User: A tryptophan sits in a loop beside a helix on this target, an SCP domain-containing protein from Ancylostoma ceylanicum. How does the starting nanobody meet it?

Target: MCSGQNKDGMTYEMQVTAQDMINYYRRLVGSGWAPDQKDYWPTAEKMNAVVYDCDNIGNATKAIADNCTAQSYTATAGYSLSSYKVTDLTKTPLQVLNEAITKWAEQSMLVDLDREVMFGGNVEAKASDFAKMLNEKATRVGCSVKECKSEKFTVAVCQYDALAFQRCRLLQRSESGSSGILFVFCTTKRLILLCQFSALSKARPLKNGDTVYTTGKPCSGCTAAGKKCDNTLGGGLCIA

Starting nanobody: EVQLVESGGGLVQAGGSLRLSCVASGITLKNHLTAWYRQPPGNERDWVATILWTKTRYADSVKGRFTVSRDNAKNTLYLQMNSLEPEDTATYYCWDMPTQIWGQGTLVTVSS

The predicted pose of the binder on its target:
């Protein structure tokens, strides 16, 4: 998962744990089995699997977690951030990571949802970490666990990129820059470019008013997203 | 090695009760969605009950008669089956969602 050594301060086992647990909870929601306060979170039509990113997100997250005197954590620009501190110094970093992801997921039971899942109100107030985990636009996750022994806590921090996918064709009378560039600013007479579909998009954090995920029949949106349904567990997750 | 082992099946008369157990090894069930399924003779595997944390859910056909529970200290999933009917005759399986592993099953036969 890393191109080099320990850019995120995580062992390979911890990286796999983070990826697999977060995808487990995304599948749990997508298939309709994540409990809310009274019933269950709505099924998701196009909940995708996320991929662990050590080199970019994990590395940036390590820089945040390593600050043992921080009173609060500021997300890397464009990422959503969740953190979890424990004061029991007998717990291993892997145990703290497991506990963190579990505690974020247990927030599911603190809200009473209707037909739509919007960030804001009670979701933002009581289940914000779970909402960040479930954001359908998230594609990658990176984590770091820091043992702040002098400060007598261990902290797990995870961040998610939520790519705002945008498709455009850029057409410019004088000269096209290149095909495959997403159009990323308001058009002016100065610059209209035709870009092909590309993986380039601006990451941004989940914010008030955003749809966390699109509700609907499990996996009904996977094919339109260029993916296939994972048929295990009732087909709650779109995979490559 | 991750394993789920069911036990407690057997022959019981209609109206009777059985308690099934599913002991897990190689994984810890505490925070896992786990479930009971059953496969009646000659039929497909049907969902029976699910537990995650404090939340339980049941198939309509077993509501009020079956109870799923988990003992975290023993790493064991249970299915208490009361008021058994001949239609409950099946091989019962436990299942763990995060690992996607099934047990080998335990046969329950309900005679009239």
């Amino acid at each position: 998962m890393c191109s080099g050594q320990n850019k995120d301060g995580m062992t390979y086992e911890m990286q796999v744990t983070a990826q697999d647990m977060i995808n487990y909870y995304r599948r749990l929601v997508g298939s309709g089995w994540a409990p809310d306060q009274k019933d269950y979170w709505p099924t998701a039509e196009k909940m995708n699997a996320v991929v662990y990113d050590c080199d970019n997100i994990g590395n940036a997250t390590k820089a945040i977690a390593d600050n043992c005197t921080a009173q609060s954590y500021t997300a890397t620009a464009g990422y959503s951030l969740s953190s979890y501190k424990v004061t029991d110094l007998t717990k291993t970093p892997l145990q703290v990571l497991n506990e963190a992801i579990t505690k974020w997921a247990e927030q599911s039971m603190l809200v009473d949802l209707d037909r739509e899942v919007m960030f804001g109100g009670n979701v933002e107030a009581k289940a914000s970490d779970f909402a960040k985990m479930l954001n359908e636009k998230a594609t990658r996750v990176g984590c770091s666990v820091k043992e702040c022994k002098s400060e007598k806590f261990t902290v797990a921090v995870c961040q998610y990129d939520a790519l705002a996918f945008q498709r455009c064709r850029l057409l410019q009378r004088s000269e096209s820059g290149s095909s495959g560039i997403l159009f990323v600013f308001c058009t002016t007479k100065r610059l209209i470019l035709l870009c092909q579909f590309s993986a380039l998009s601006k990451a941004r954090p989940l914010k008030n008013g955003d749809t966390v995920y699109t509700t609907g029949k499990p996996c009904s949106g996977c094919t339109a997203a260029g993916k296939k349904c994972d048929n295990t567990l009732g087909g709650g997750l779109c995979i490559a | 090695e991750v394993q789920l082992v069911e036990s407690g099946g057997g022959l019981v008369q209609a109206g009777g009760s059985l308690r099934l157990s599913c002991v897990a090894s190689g994984i810890t069930l505490k925070n896992h969605l786990t479930a009971w399924y059953r496969q009646p003779p000659g039929n497909e595997r049907d969902w029976v009950a699910t537990i995650l944390w404090t939340k339980t859910r049941y198939a309509d056909s077993v509501k009020g008669r079956f109870t799923v529970s988990r003992d975290n200290a023993k790493n064991t999933l249970y299915l208490q089956m009361n008021s058994l009917e001949p239609e409950d005759t099946a091989t019962y399986y436990c299942w763990d969602m995060p690992t996607q592993i099934w047990g080998q099953g335990t046969l329950v036969t309900v005679s009239s």

Expert: That tryptophan, W33, lies against binder L33, W47, T50 and R57, numbering each chain sequentially. The binder's CDR2 also reaches the target loop from P35 to Y40, while CDR3 meets helical Y24, R27 and L28 and loop residue L233. All structures and binding effects here are computed, with no experimental test.

User: What does N31R+T54N, in CDR1 and CDR2, do to the binder?

Expert: The modelled interface deteriorates sharply. Binder N31 originally rests on target T102 and T54 grazes M109, but the variant cannot be placed reliably. A long, charged arginine may fit poorly here, though either change could be responsible.

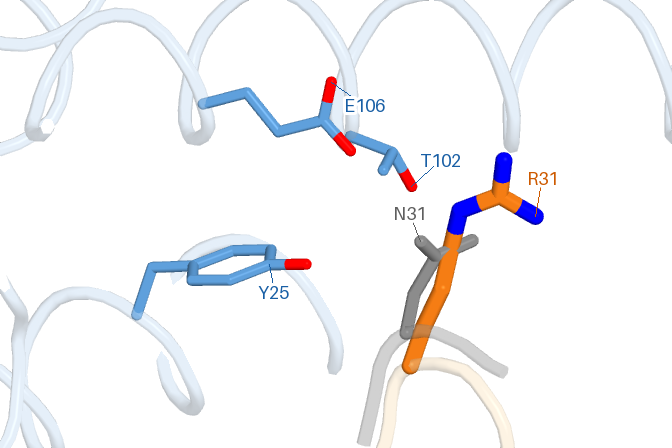
Binder change N31R near target Y25, T102 and E106, with the old side chain gray, the new one orange and target residues blue. The close-ups each come from a single predicted structure, whose polar contacts are dashed; the text goes by what most predictions agree on, which may be fewer bonds.

User: And N31D+R57I, in the same loops?

Expert: This pair is predicted to weaken binding greatly, and its pose is uncertain. Aspartate adds a negative charge where binder N31 meets target T102. Isoleucine removes the long, positive side chain lying against target W33 and Y40. Their effects cannot be separated.

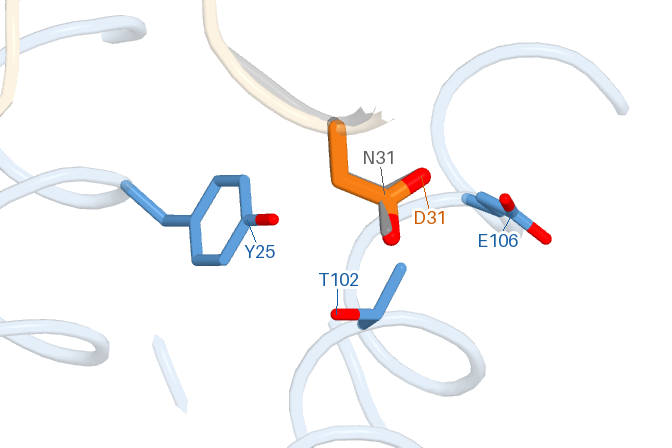
N31D laid onto the earlier pose, near target Y25, T102 and E106.

User: What about L33M in CDR1?

Expert: On its own, it makes the modelled interface deteriorate severely. Binder L33 nestles against target L28 and W33 and forms a backbone hydrogen bond with Y24. Methionine is also hydrophobic, yet yields no dependable pose, suggesting that leucine's shape matters.

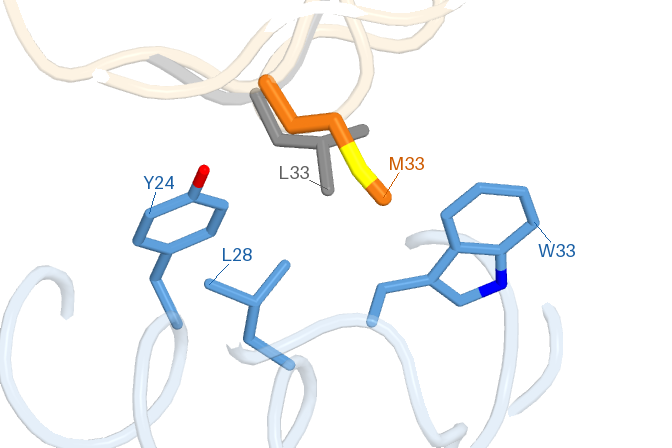
L33M beside target Y24, L28 and W33.

User: How does L33V+Q100Y, spanning CDR1 and CDR3, fare?

Expert: Predicted binding weakens greatly, with no trustworthy placement. Valine may be too short to reach target L28 and W33 as leucine does. Tyrosine also adds a ring where binder Q100 touches target L233, so valine's share is uncertain.

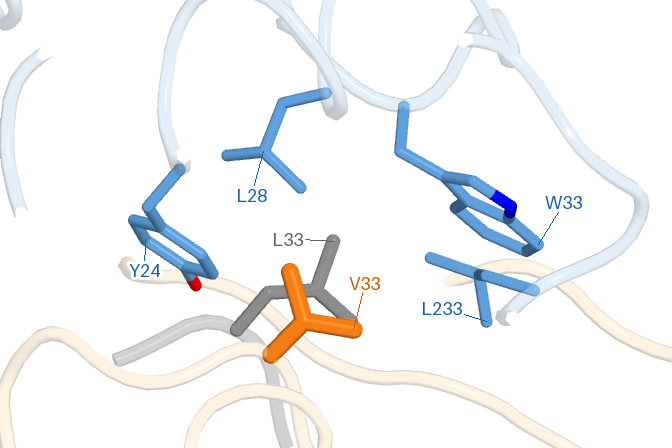
L33V with target Y24, L28, W33 and L233.

User: What happens with K55R in CDR2?

Expert: The modelled interface improves, and this becomes the incumbent. Lysine lies against target P35 and Y40. Arginine keeps those contacts, adds K38, and hydrogen-bonds to the backbone of D36, Q37 and D39. Since both residues are positive, the gain probably comes from arginine's broad guanidinium group, which can donate to several carbonyls at once.

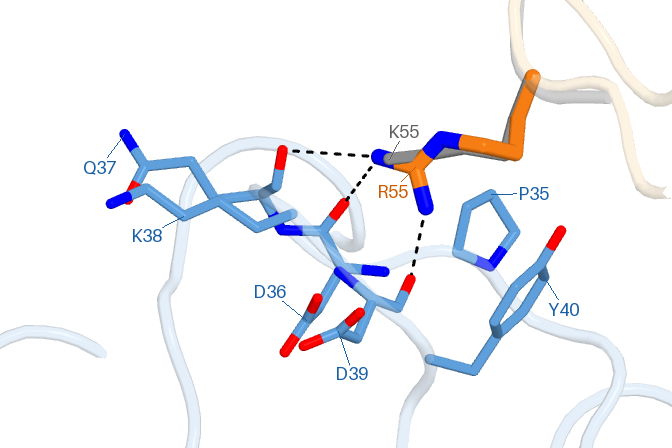
K55R beside the target loop from P35 to Y40.

User: With R55 in place, what does R57K+Q100N do in CDR2 and CDR3?

Expert: It is predicted to strengthen binding, so both changes are carried forward. Binder K57 keeps arginine's contacts with target W33 and Y40. The shorter N100 trades target L233 for T232, hydrogen-bonding to its backbone, while binder M97 loses contact with target Y24. The new bond may help, but neither change is isolated.

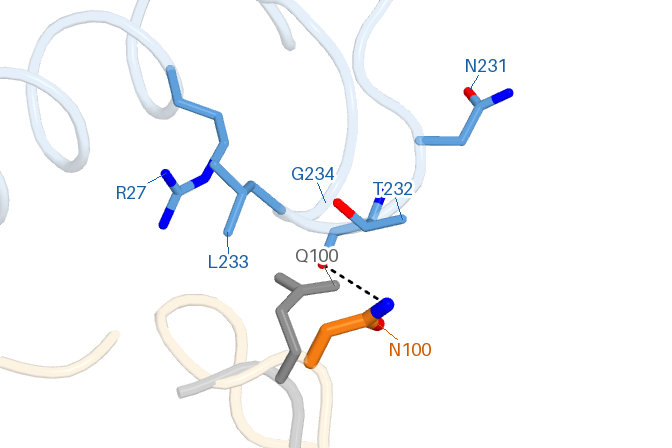
Q100N near target R27 and N231 to G234.

User: What does L33M do on this incumbent?

Expert: Again the modelled interface deteriorates badly, and the pose is unreliable. The changes elsewhere do not make a flexible, unbranched methionine a substitute for leucine against target Y24, L28 and W33.

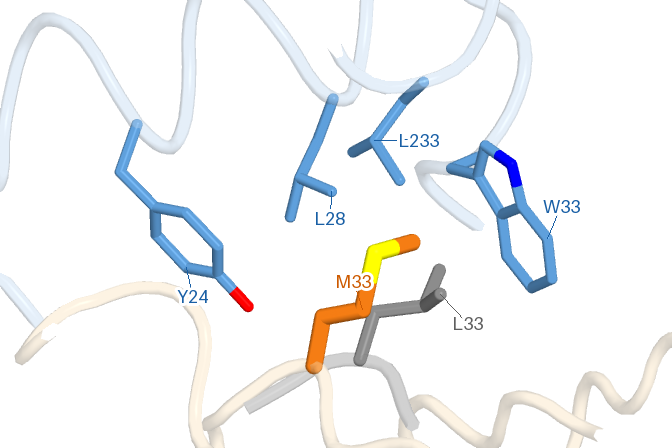
L33M with target Y24, L28, W33 and L233.

User: And K57L in CDR2?

Expert: A large weakening of binding is predicted, with no credible pose. Binder K57 runs along target W33 and Y40, and aromatic rings suit a long chain with a positive tip. Leucine lacks both the reach and the charge, and either loss could matter.

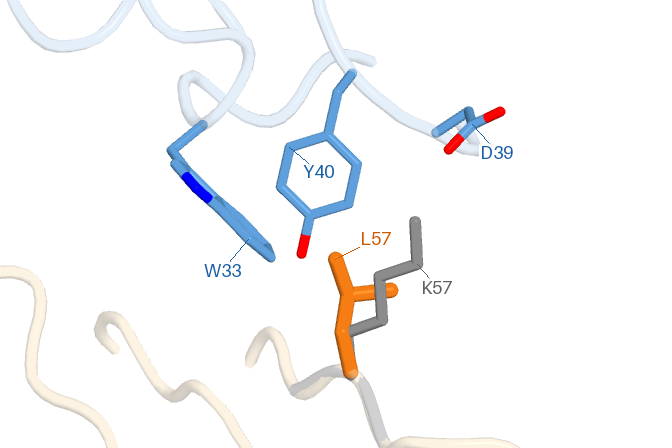
K57L laid onto the earlier pose, near target W33, D39 and Y40.

User: How about H32N+L33I, neighbours in CDR1?

Expert: The modelled interface deteriorates steeply, leaving the binder's position unresolved. Binder H32 only brushes target Y24, whereas L33 also meets L28 and W33. Isoleucine branches closer to the backbone and may spoil that fit, although asparagine could contribute.

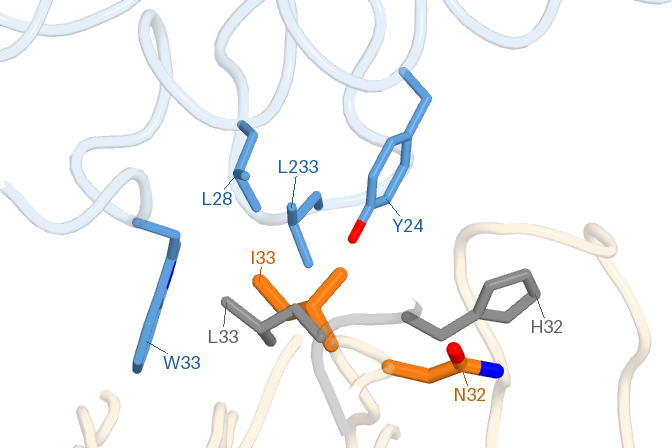
L33I and H32N near target Y24, L28, W33 and L233.

User: What comes of K57R+N100Y in CDR2 and CDR3?

Expert: Predicted binding is essentially unchanged, and the incumbent stays. Binder R57 touches target Y40 but not W33, and binder R55 loses Y40. Y100 exchanges the hydrogen bond to target T232 for packing against L233 and G234. Tyrosine is tolerated here, which points toward valine as the problem in L33V+Q100Y.

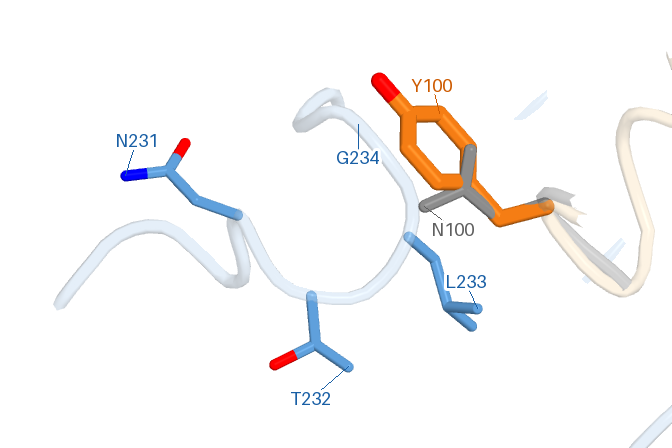
N100Y beside target N231, T232, L233 and G234.

User: What about W53K+R55I, both in CDR2?

Expert: Together they are predicted to weaken binding drastically, and no reliable pose emerges. Binder W53 spans target Y25, P35, A105, E106 and M109, a surface that a slender lysine probably cannot cover. Isoleucine cannot make R55's side-chain hydrogen bonds to the target loop. Either loss might suffice.

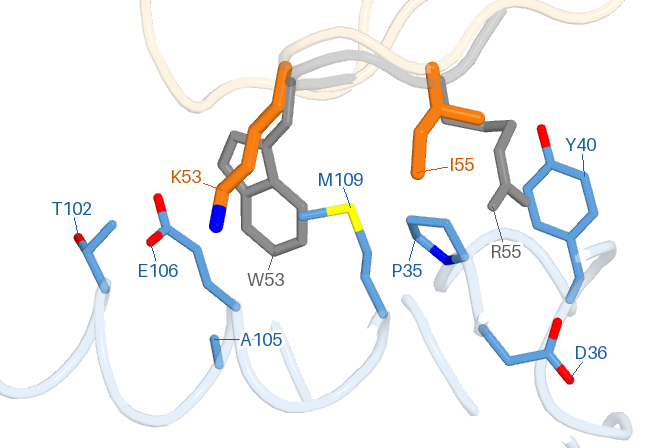
R55I and W53K laid onto the earlier pose, near target P35, D36, Y40, A105, E106 and M109.

User: And L52M+T56S, also in CDR2?

Expert: The modelled interface improves, making this the incumbent. Binder M52 meets target L28 and P35 just as leucine does, S56 skims Y40 like threonine, and binder N31 stops packing against target T102. Methionine may settle more comfortably, but these contacts do not explain the gain or say which change supplies it.

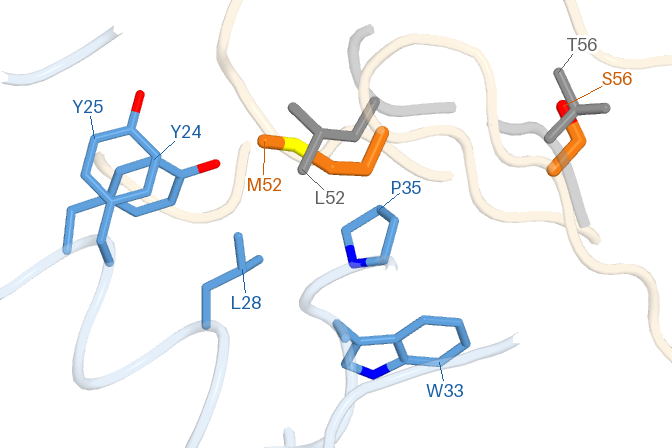
L52M and T56S, with target Y24, Y25, L28, W33 and P35.

User: What does H32Y+M97V do in CDR1 and CDR3?

Expert: Binding is predicted to weaken substantially. Binder Y32 makes fuller contact with target Y24, but V97 touches only L233, where methionine reaches R27, L28 and T232. Elsewhere, binder N31 loses a backbone hydrogen bond with target Y24, T50 leaves target W33, and R55 leaves target K38. The shorter valine or the bulkier tyrosine may shift the whole fit.

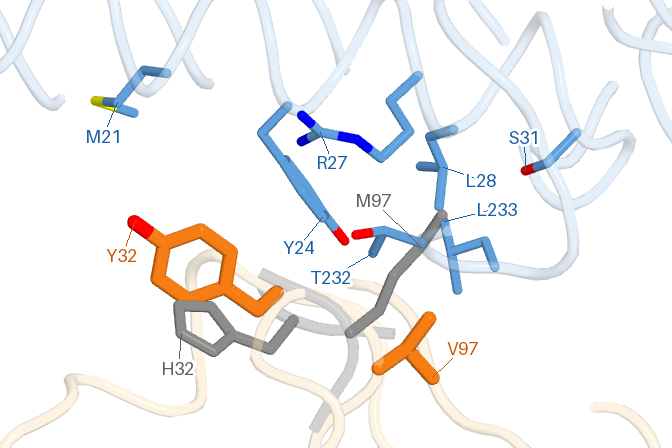
M97V and H32Y near target Y24, R27, L28, T232 and L233.

User: How does T50I+R55A, in CDR2, turn out?

Expert: The modelled interface deteriorates heavily, with no convincing placement. Isoleucine adds bulk where binder T50 meets target W33, and alanine removes the arginine that bonds to the backbone of target D36, Q37 and D39. Losing those bonds is a plausible cause, though T50I may contribute.

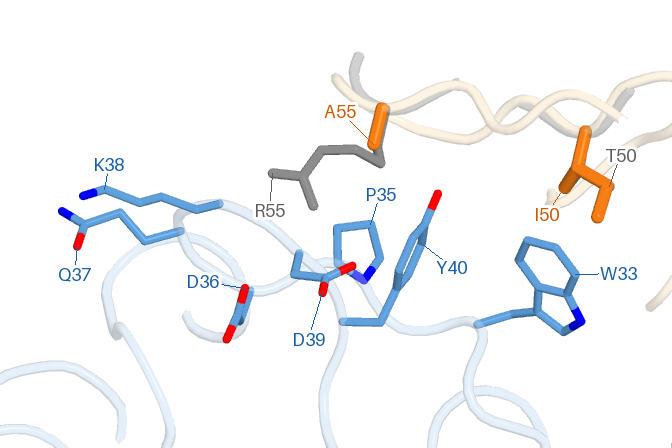
R55A and T50I laid onto the earlier pose, near target W33 and P35 to Y40.

User: Which design comes out best, and what does this target want?

Expert: The best carries L52M+K55R+T56S+R57K+Q100N. Its modelled interface is confidently placed and greatly improved over the start.

Final nanobody: EVQLVESGGGLVQAGGSLRLSCVASGITLKNHLTAWYRQPPGNERDWVATIMWTRSKYADSVKGRFTVSRDNAKNTLYLQMNSLEPEDTATYYCWDMPTNIWGQGTLVTVSS

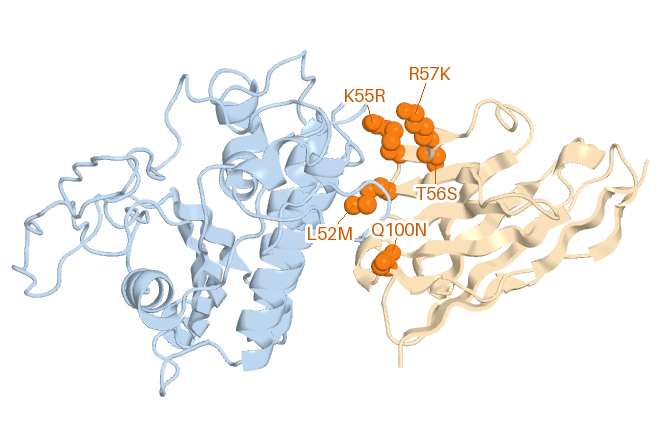
The whole final complex, with the target pale blue, the binder pale orange and side chains that differ from the start as orange spheres.

The predictions favor leucine at binder position 33, against target L28 and W33, and arginine at 55, bonding to the backbone of the target's D36 to D39 loop. Position 57 suits a long, positive lysine or arginine near target Y40. They also support keeping the broad ring of binder W53 and the reach of M97, though both are only changed in pairs. There is more latitude at binder 52, where leucine or methionine fits, and at 100, which accommodates glutamine, asparagine or tyrosine.

The clearest things to avoid are methionine at binder 33 and leucine at 57. Paired changes also argue against valine or isoleucine at 33, isoleucine at 57, charge at 31, and short hydrophobic side chains at 55 or 97.